# Mutations in an antibody Fv against an SMc04008-like domain-containing protein

The starting design is an antibody Fv with no reliably predicted position on its target, an SMc04008-like domain-containing protein. All structures and binding effects here are computed and would need testing in the laboratory.

Target: MTNPIPEQSQTEIEAAAFRRLVQHLREHTEVQNLDLMNLAGFCRNCLSKWYRAEAGERGFELSDPDAREIIYGMPYEEWKSRYQKGPKQDHK

Starting design: VH: EVKLEESGGGLVQPGGSLKLSCAASGFTDDIVIMSWVRQTPDKRLELVAATMEIIDIDYYPDSVKGRFTISRDRAKNTLYLQMSSLKSEDTAMYYCTRLPMGPGGHKDYWGQGTLVTVSA VL: DIVMTQSQKFMSTSVGDRVTVTCKASQNVNRVVAWYQQKPGQSPKGLIYSASNRYSGVPDRFIGSGSGTDFTLTISNVQSGDLAEYFCQQRLQYPYTFGAGTKLELK

This is the structural model for those sequences.
């Protein structure tokens, strides 16, 4: 399939769309990482691992915590303590 | 070759303890859920522990919560299930499972199982 | 917990037949259902994920279908090697729960 938009602009559009995806996930903290994994096969931490890998391919060394902070907009440990819940299967 | 191999099962009295091991080989790191699933004599299958390392969550159903602990030795690529306060209803074949998640990972893997018998 | 019900404990069939194993979820599980085959003396083996997708190496005669609460595994052109027990599993919500199984027997 051929994209009619010039390649440089495609890159800029993809980056902007990615930033919007990341911002959306930051705003919807009620959506758990396990929910995302079950529905789509990836989660916020998966995005951080992909980001870190792509940065490494291009010669930029990111630590795992730094890559997570880029995705979450805060340290992952803080996000985990504030928003992450266990599985929702405990219905009695 | 991809392989999961359980060990550590046996005969124990009620109230006893056992530690099961699952040696994993042939796997590359991926987004995975590692778990223990048991099959009771009536053939029912039940998840009894899972570790979702990517999100730092361990899960236990109420039937074993507080009695079973899942853990992992990453250097040895080995998954453990520490069982304590064992009851007759814990009698089952215990399977180690690996479920890849995310793009490209669809096939779950099961070991051969290790038998735990809890009898008075 | 989400209850997975397989109402048929046993099914008898002949080589070449077509059989359908049913599974009903106690609530909507979207399409997040897997099917397993367990032959005597062996561990369970995955056949189907996400209701209808066959794992690599699974013959085309194994057909998964359904969404919401009602799911089926259809085996066309039954072979003698299909003598096994079949379990459904939901993977939407922990704990992942299994049906009680349906044992397929040859006449």
């Amino acid at each position: 399939m051929t994209n009619p938009i010039p390649e440089q602009s495609q890159t800029e559009i993809e980056a902007a769309a990615f930033r919007r995806l990341v911002q959306h996930l930051r705003e919807h903290t009620e959506v758990q990482n396990l929910d995302l994994m079950n529905l789509a096969g990836f989660c916020r931490n998966c995005l951080s691992k992909w980001y870190r890998a792509e940065a490494g391919e291009r010669g930029f060394e990111l630590s795992d915590p730094d890559a997570r902070e880029i995705i979450y907009g805060m340290p992952y440990e803080e996000w985990k303590s504030r928003y992450q819940k266990g599985p929702k299967q405990d219905h009695k | 070759e991809v392989k999961l191999e359980e060990s550590g099962g046996g005969l124990v009295q009620p109230g006893g303890s056992l530690k099961l091991s699952c040696a994993a080989s042939g796997f590359t790191d991926d987004i995975v859920i590692m778990s223990w699933v048991r099959q009771t004599p009536d053939k029912r299958l039940e998840l009894v522990a899972a570790t979702m390392e990517i999100i730092d969550i361990d899960y236990y159903p109420d039937s074993v919560k507080g009695r079973f602990t899942i853990s992992r030795d990453r250097a040895k690529n080995t998954l453990y299930l520490q069982m304590s306060s064992l009851k007759s209803e814990d009698t089952a074949m215990y399977y180690c499972t690996r479920l890849p998640m995310g793009p490209g990972g669809h096939k779950d893997y099961w070991g051969q199982g290790t038998l735990v018998t809890v009898s008075a | 917990d989400i209850v997975m019900t397989q109402s048929q404990k046993f099914m008898s069939t002949s080589v070449g037949d077509r059989v359908t194993v049913t599974c009903k979820a106690s609530q909507n599980v979207n399409r997040v259902v897997a099917w397993y085959q367990q032959k005597p003396g062996q561990s369970p083996k995955g056949l189907i994920y996400s209701a209808s997708n066959r794992y690599s190496g699974v013959p085309d005669r194994f057909i998964g279908s359904g969404s919401g609460t009602d799911f089926t595994l259809t085996i066309s052109n039954v072979q003698s090697g299909d003598l096994a027990e079949y379990f459904c599993q939901q993977r939407l919500q922990y704990p992942y729960t299994f049906g009680a199984g349906t044992k397929l027997e040859l006449k």

HC and LC mark the binder's heavy and light chains, each numbered sequentially. Each round is compared with the parent, the best design up to that point.

## Round 1: HC I55L

HC I55L, in CDR-H2, is predicted to weaken binding. Leucine keeps the size and hydrophobicity of isoleucine but moves the branch away from the backbone. Neither design docks convincingly, so contacts cannot explain the difference, and HC I55 stays.

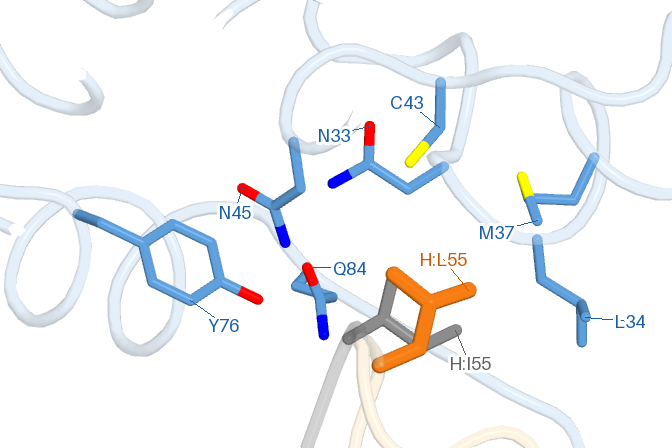
HC I55L with target N33, L34 and Y76; close-ups show the old side chain in gray, the new one in orange and the target in blue. These views use one predicted model apiece and draw its polar contacts as dashes; only those that persist from model to model count as bonds in the text.

## Round 2: HC I55F and LC L92Y

The calculation disfavors HC I55F combined with LC L92Y. These put aromatic rings in place of aliphatic side chains in CDR-H2 and CDR-L3. The pose remains uncertain and the effects cannot be separated. Both are dropped.

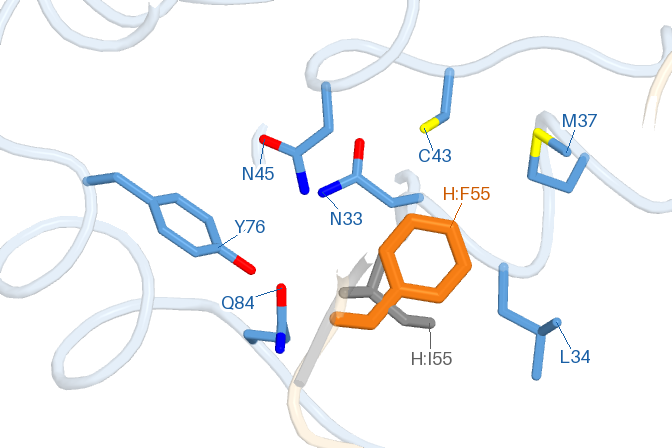
HC I55F with target N33, L34 and Y76.

## Round 3: HC I57E and LC Y94F

With HC I57E and LC Y94F, the Fv is expected to be a stronger binder. It also gains a credible pose. In CDR-H2, HC E57 hydrogen bonds to target Q84 and lies against G86 and P87 in the same target loop. In CDR-L3, LC F94 rests on target L34 and P87.

Glutamate offers a hydrogen bond acceptor that isoleucine lacks, while phenylalanine suits a nonpolar patch. Either or both could account for the gain, and the pair becomes part of the parent.

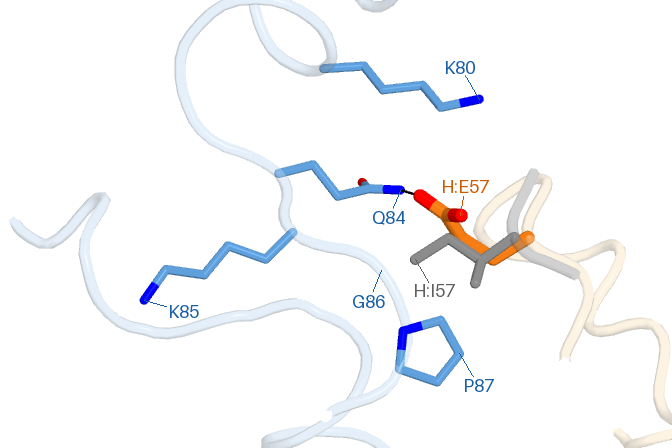
HC I57E with target K80, Q84, G86 and P87.

## Round 4: HC Y59D

HC Y59D is expected to give a weaker binder. The parent's CDR-H2 tyrosine leans on target P87, and with aspartate the pose becomes uncertain again. A short, charged side chain is probably a poor substitute for tyrosine against a proline ring. HC Y59 is retained.

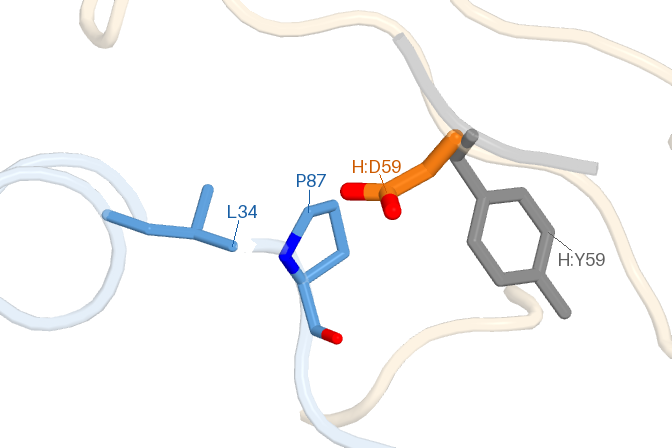
HC Y59D laid onto the parent's pose, with target L34 and P87.

## Round 5: HC D56Y

HC D56Y, also in CDR-H2, is predicted to strengthen binding. The aspartate forms a salt bridge with target K80 but sits close to the like charge of target E77. Tyrosine keeps the backbone hydrogen bond to K80, packs against target R68 and Y76, and hydrogen bonds to R68.

HC E57 takes over the salt bridge to target K80, while LC Y96 stops packing against target N38. The gain plausibly comes from adding aromatic surface and relieving repulsion while the lysine still has an acidic partner. HC Y56 is carried forward.

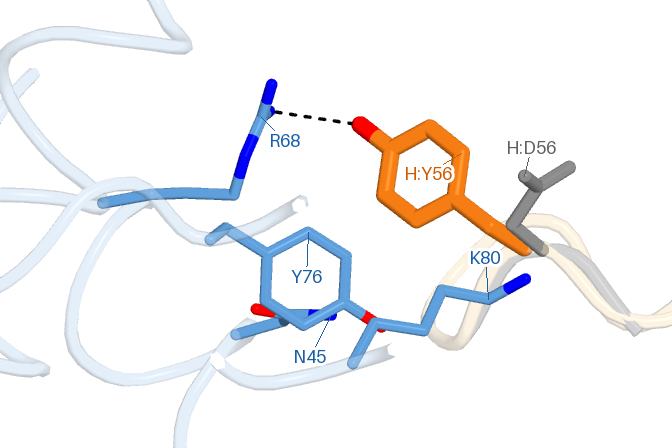
HC D56Y with target R68, Y76 and K80.

## Round 6: HC G102S and LC Y96S

Together, HC G102S and LC Y96S are predicted to weaken binding. In CDR-H3, HC G102 makes a backbone-to-backbone hydrogen bond with target M37, whereas serine only grazes target M37, A40 and G41. In CDR-L3, LC S96 loses the tyrosine's hydrogen bond to target N38. The salt bridge from HC E57 to target K80 also disappears.

Glycine may allow a close approach and tyrosine may supply reach, but their shares are unresolved. The parent stands.

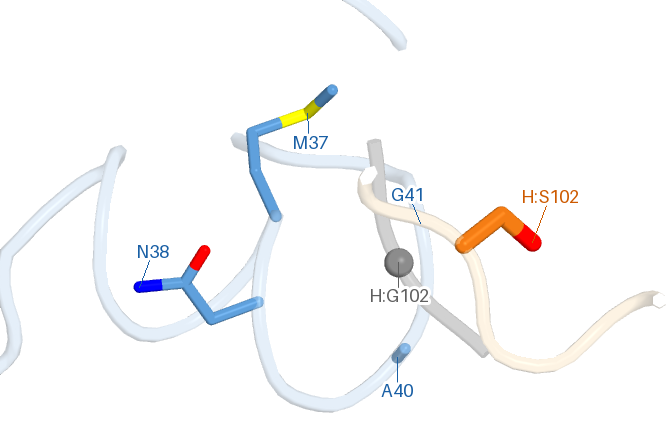
HC G102S with target M37, N38, A40 and G41.

## Round 7: HC I54L

HC I54L is strongly disfavored by the calculation. This CDR-H2 isoleucine nestles against target M37, N45, C46 and K49, and its backbone hydrogen bonds to N45. With leucine, no dependable pose remains. Since the two are isomers, the site appears to select for shape as well as hydrophobicity. HC I54 stays.

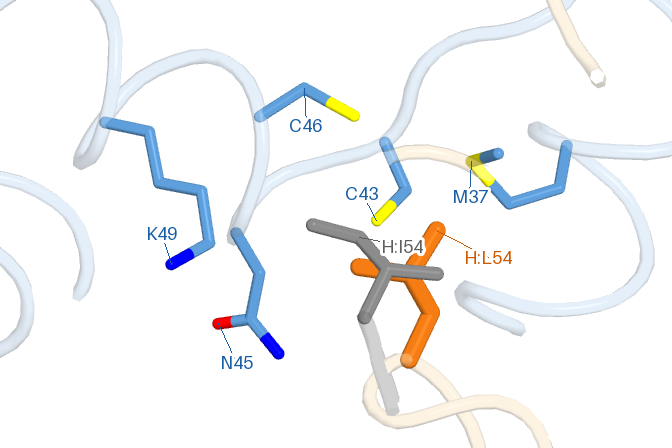
HC I54L laid onto the parent's pose, with target M37, N45, C46 and K49.

## Round 8: LC N30K and LC Q93D

The calculation favors LC N30K paired with LC Q93D. Position 30, in CDR-L1, makes no lasting target contact before or after. In CDR-L3, LC Q93 only brushes target N38, and the aspartate has no consistent partner in this model. The contacts do not explain the gain, but both mutations enter the parent.

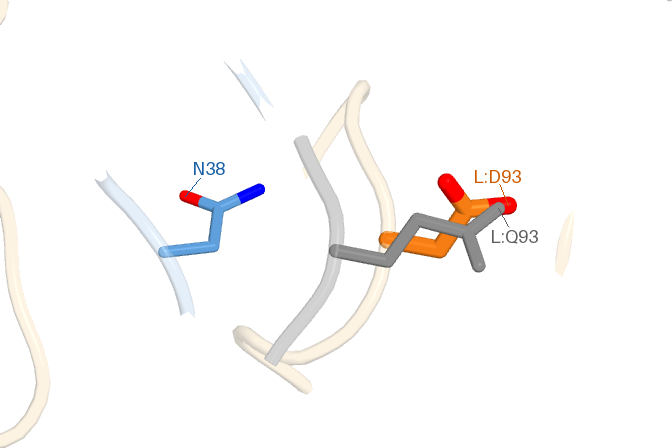
LC Q93D with target N38.

## Round 9: HC I54S

HC I54S is expected to make a much weaker binder. Serine gives up the isoleucine's packing around target M37 and C46, and instead hydrogen bonds to target R68 and, through the backbone, Y76.

The Fv shifts, bringing HC D30 and I31 against the target helix that carries C46, K49 and W50. HC M52 leaves target P87, and HC Y56 leaves target R68. The new contacts seem unable to replace a fitted hydrophobic anchor, and the mutation is discarded.

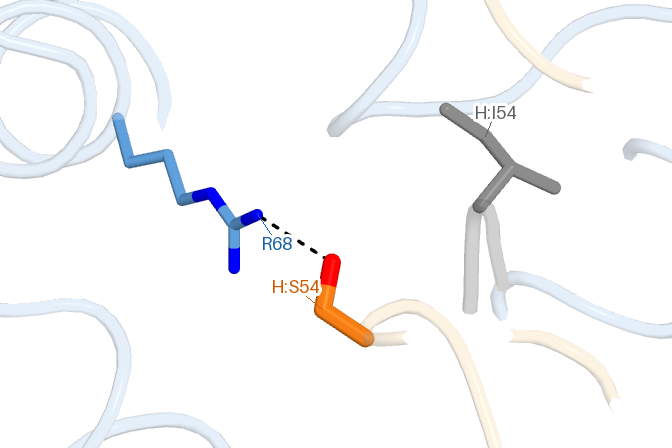
HC I54S with target R68, the parent laid onto the variant's pose.

## Round 10: HC I55Y and HC P103Q

Combining HC I55Y with HC P103Q is predicted to weaken binding sharply. In the parent, HC I55 packs against target N33 and L34, with backbone hydrogen bonds to target Y76 and Q84. HC P103, in CDR-H3, sits on target L39 and A40.

The variant cannot be placed reliably. Tyrosine may crowd its site, or glutamine may sacrifice proline's rigidity and nonpolar contact. Neither is kept.

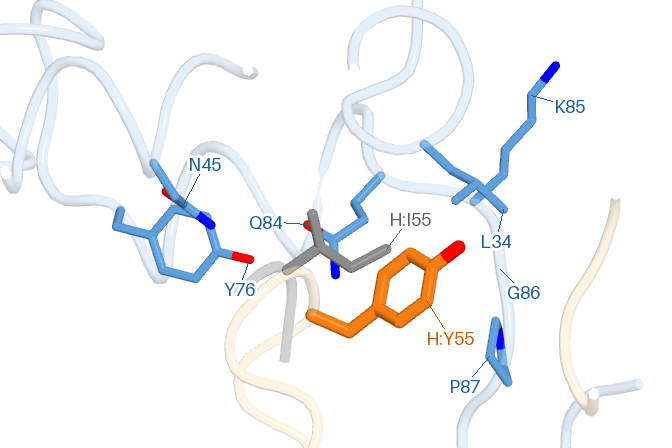
HC I55Y with target L34, Y76 and Q84.

## Round 11: HC M52I

HC M52I leaves predicted binding about the same. The CDR-H2 methionine packs against target P87, while isoleucine makes only glancing contact with target L34 and P87. The position seems to tolerate an aliphatic residue of similar size. With no clear gain, methionine stays.

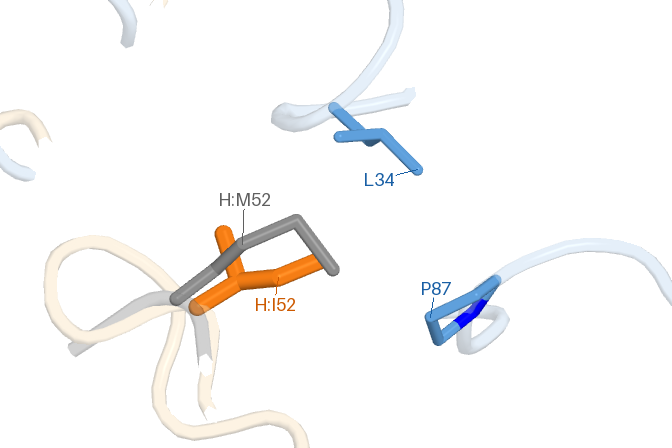
HC M52I with target L34 and P87.

## Round 12: HC I54R

A much weaker binder is expected from HC I54R. Arginine leaves the isoleucine's site for target D64 and R68. It forms a salt bridge with D64 and a backbone hydrogen bond to R68, but also brings its charge close to that positive residue.

The pose moves, with HC D30 and I31 reaching target W50, HC I55 leaving target N33 and L34, and HC M52 leaving target P87. As with serine, polar contacts appear to be poor compensation for the lost fit. The parent is unchanged.

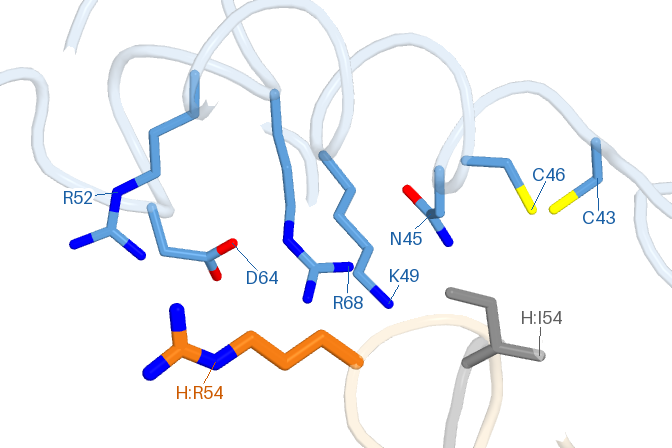
HC I54R with target N45, C46, D64 and R68.

## Round 13: HC M52Y

The calculation heavily disfavors HC M52Y. Tyrosine packs against target L34 in place of P87, and the Fv repositions. New contacts form, including HC I33 with target M37, but HC I54 loses M37 and HC I55 loses target L34. Given that isoleucine is tolerated, the ring is probably too bulky to leave its neighbors seated. HC M52 remains.

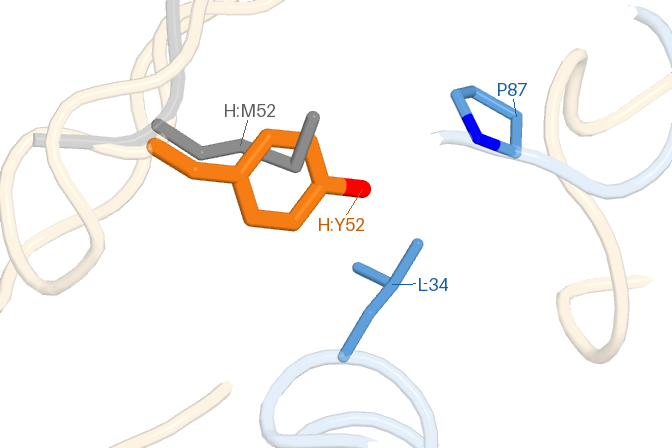
HC M52Y with target L34 and P87.

## Round 14: HC Y59F

HC Y59F is predicted to weaken binding greatly. Phenylalanine still touches target P87 and adds L34, yet the pose shifts. HC M52 and E57 lose target P87, and HC P103 loses target L39, despite new backbone hydrogen bonds from HC G102 to target G41 and LC L92 to target N38.

Only a hydroxyl is removed, and it has no identified target partner, so the size of the effect is hard to explain. Tyrosine is kept.

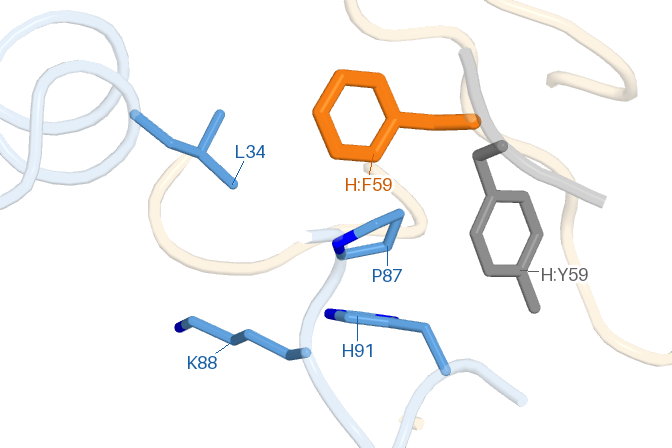
HC Y59F with target L34, P87 and K88.

## Round 15: HC I31Y

HC I31Y, in CDR-H1, is expected to yield a stronger binder. Isoleucine scarcely reaches target M37 and C46, whereas tyrosine packs against both and hydrogen bonds to target W50. The longer side chain likely fills spare room beside the surface that HC I54 occupies, with a polar tip suited to the tryptophan. This variant becomes the parent.

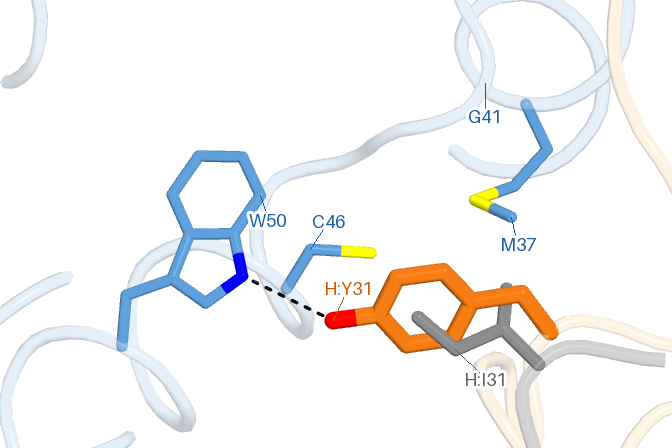
HC I31Y with target M37, C46 and W50.

## Round 16: HC Y56I and LC D93N

HC Y56I with LC D93N is strongly disfavored by the calculation. Isoleucine lacks the ring and hydroxyl with which HC Y56 engages target R68 and Y76. LC D93 forms a salt bridge with target K88 in the current parent, which neutral asparagine cannot reproduce. The pose becomes unreliable, possibly through either change, and both are dropped.

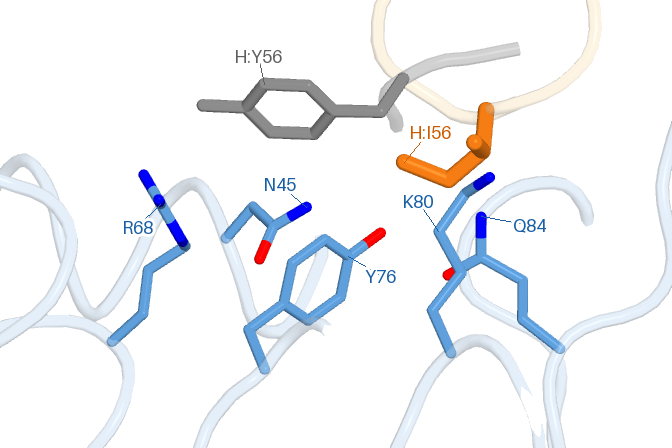
HC Y56I laid onto the parent's pose, with target R68, Y76 and K80.

## Round 17: HC I55M and LC D93W

The pairing of HC I55M and LC D93W is expected to produce a far weaker binder. Methionine keeps the contacts with target N33, L34 and Y76 but loses the backbone hydrogen bond to target Q84. Tryptophan trades the salt bridge with target K88 for packing against target H91.

HC Y56 gains target N45, K49 and D64, but HC Y31, I54 and G102 all lose their hold on target M37. That loss may matter most, although it cannot be assigned to either mutation. The parent stands.

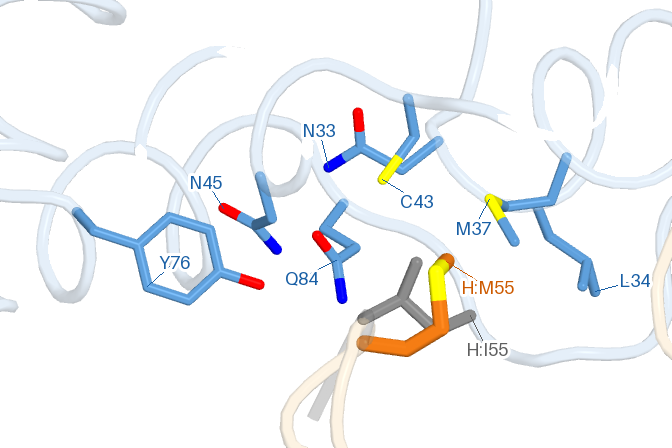
HC I55M with target N33, L34, Y76 and Q84.

## Round 18: HC E57Q

HC E57Q is predicted to weaken binding. Glutamine retains the hydrogen bond to target Q84 and packing against P87, but loses the K80 salt bridge and the G86 contact. HC Y56 picks up target N45. Because the two side chains are so close in shape, the comparison suggests that the negative charge matters. Glutamate stays.

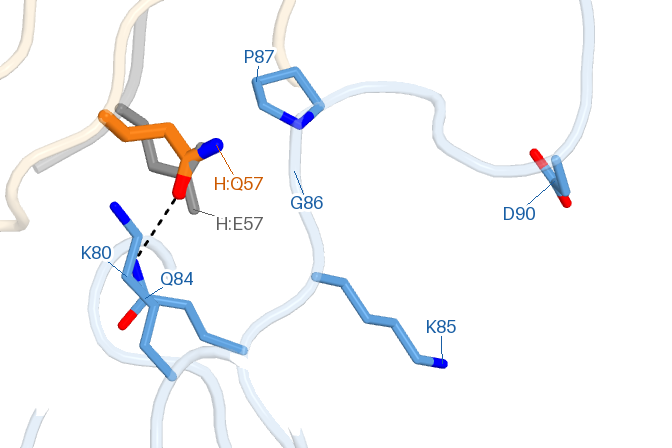
HC E57Q with target K80, Q84, G86 and P87.

## The resulting design

The best design overall comes from round 15 and carries HC I31Y, D56Y and I57E with LC N30K, Q93D and Y94F. It has a confidently modelled interface and is expected to be a much stronger binder than the starting Fv.

Final design: VH: EVKLEESGGGLVQPGGSLKLSCAASGFTDDYVIMSWVRQTPDKRLELVAATMEIIYEDYYPDSVKGRFTISRDRAKNTLYLQMSSLKSEDTAMYYCTRLPMGPGGHKDYWGQGTLVTVSA VL: DIVMTQSQKFMSTSVGDRVTVTCKASQNVKRVVAWYQQKPGQSPKGLIYSASNRYSGVPDRFIGSGSGTDFTLTISNVQSGDLAEYFCQQRLDFPYTFGAGTKLELK

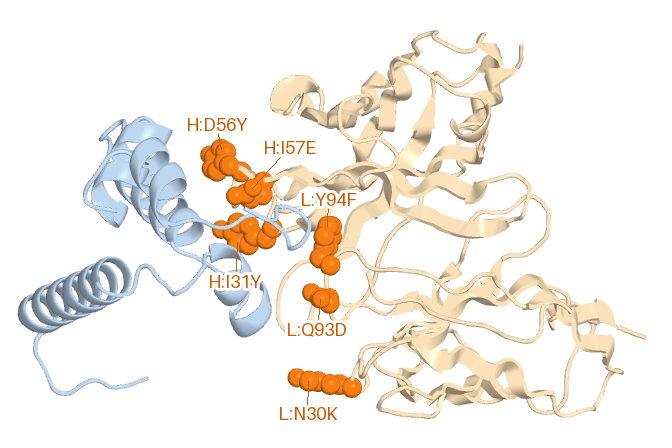
The final complex, with the target in pale blue, the binder in pale orange and side chains that differ from the start as orange spheres.

## What this target wants from a binder

The predictions favor an interface led by CDR-H2. HC 54 needs isoleucine against target M37, N45, C46 and K49. Tyrosine suits HC 56, beside target R68 and Y76, and glutamate suits HC 57, between target K80 and Q84. Isoleucine is preferred at HC 55, although most alternatives come paired with other mutations.

Target M37 is a hub, also met by HC Y31, M101 and the backbone of G102. At HC 31, tyrosine is favored, probably for its packing and reach to target W50, while HC P103 covers target L39 and A40. Around target P87, the calculations prefer tyrosine at HC 59 and a medium aliphatic residue at HC 52. LC F94 joins that cluster and LC D93 pairs with target K88, though neither is tested alone.

The predictions argue against an aromatic ring at HC 52, neutralizing HC E57, and even conservative replacements of HC I54 or Y59. New contacts that come with a shifted pose are consistently disfavored, while additions that preserve the fit around target M37 and P87 fare better.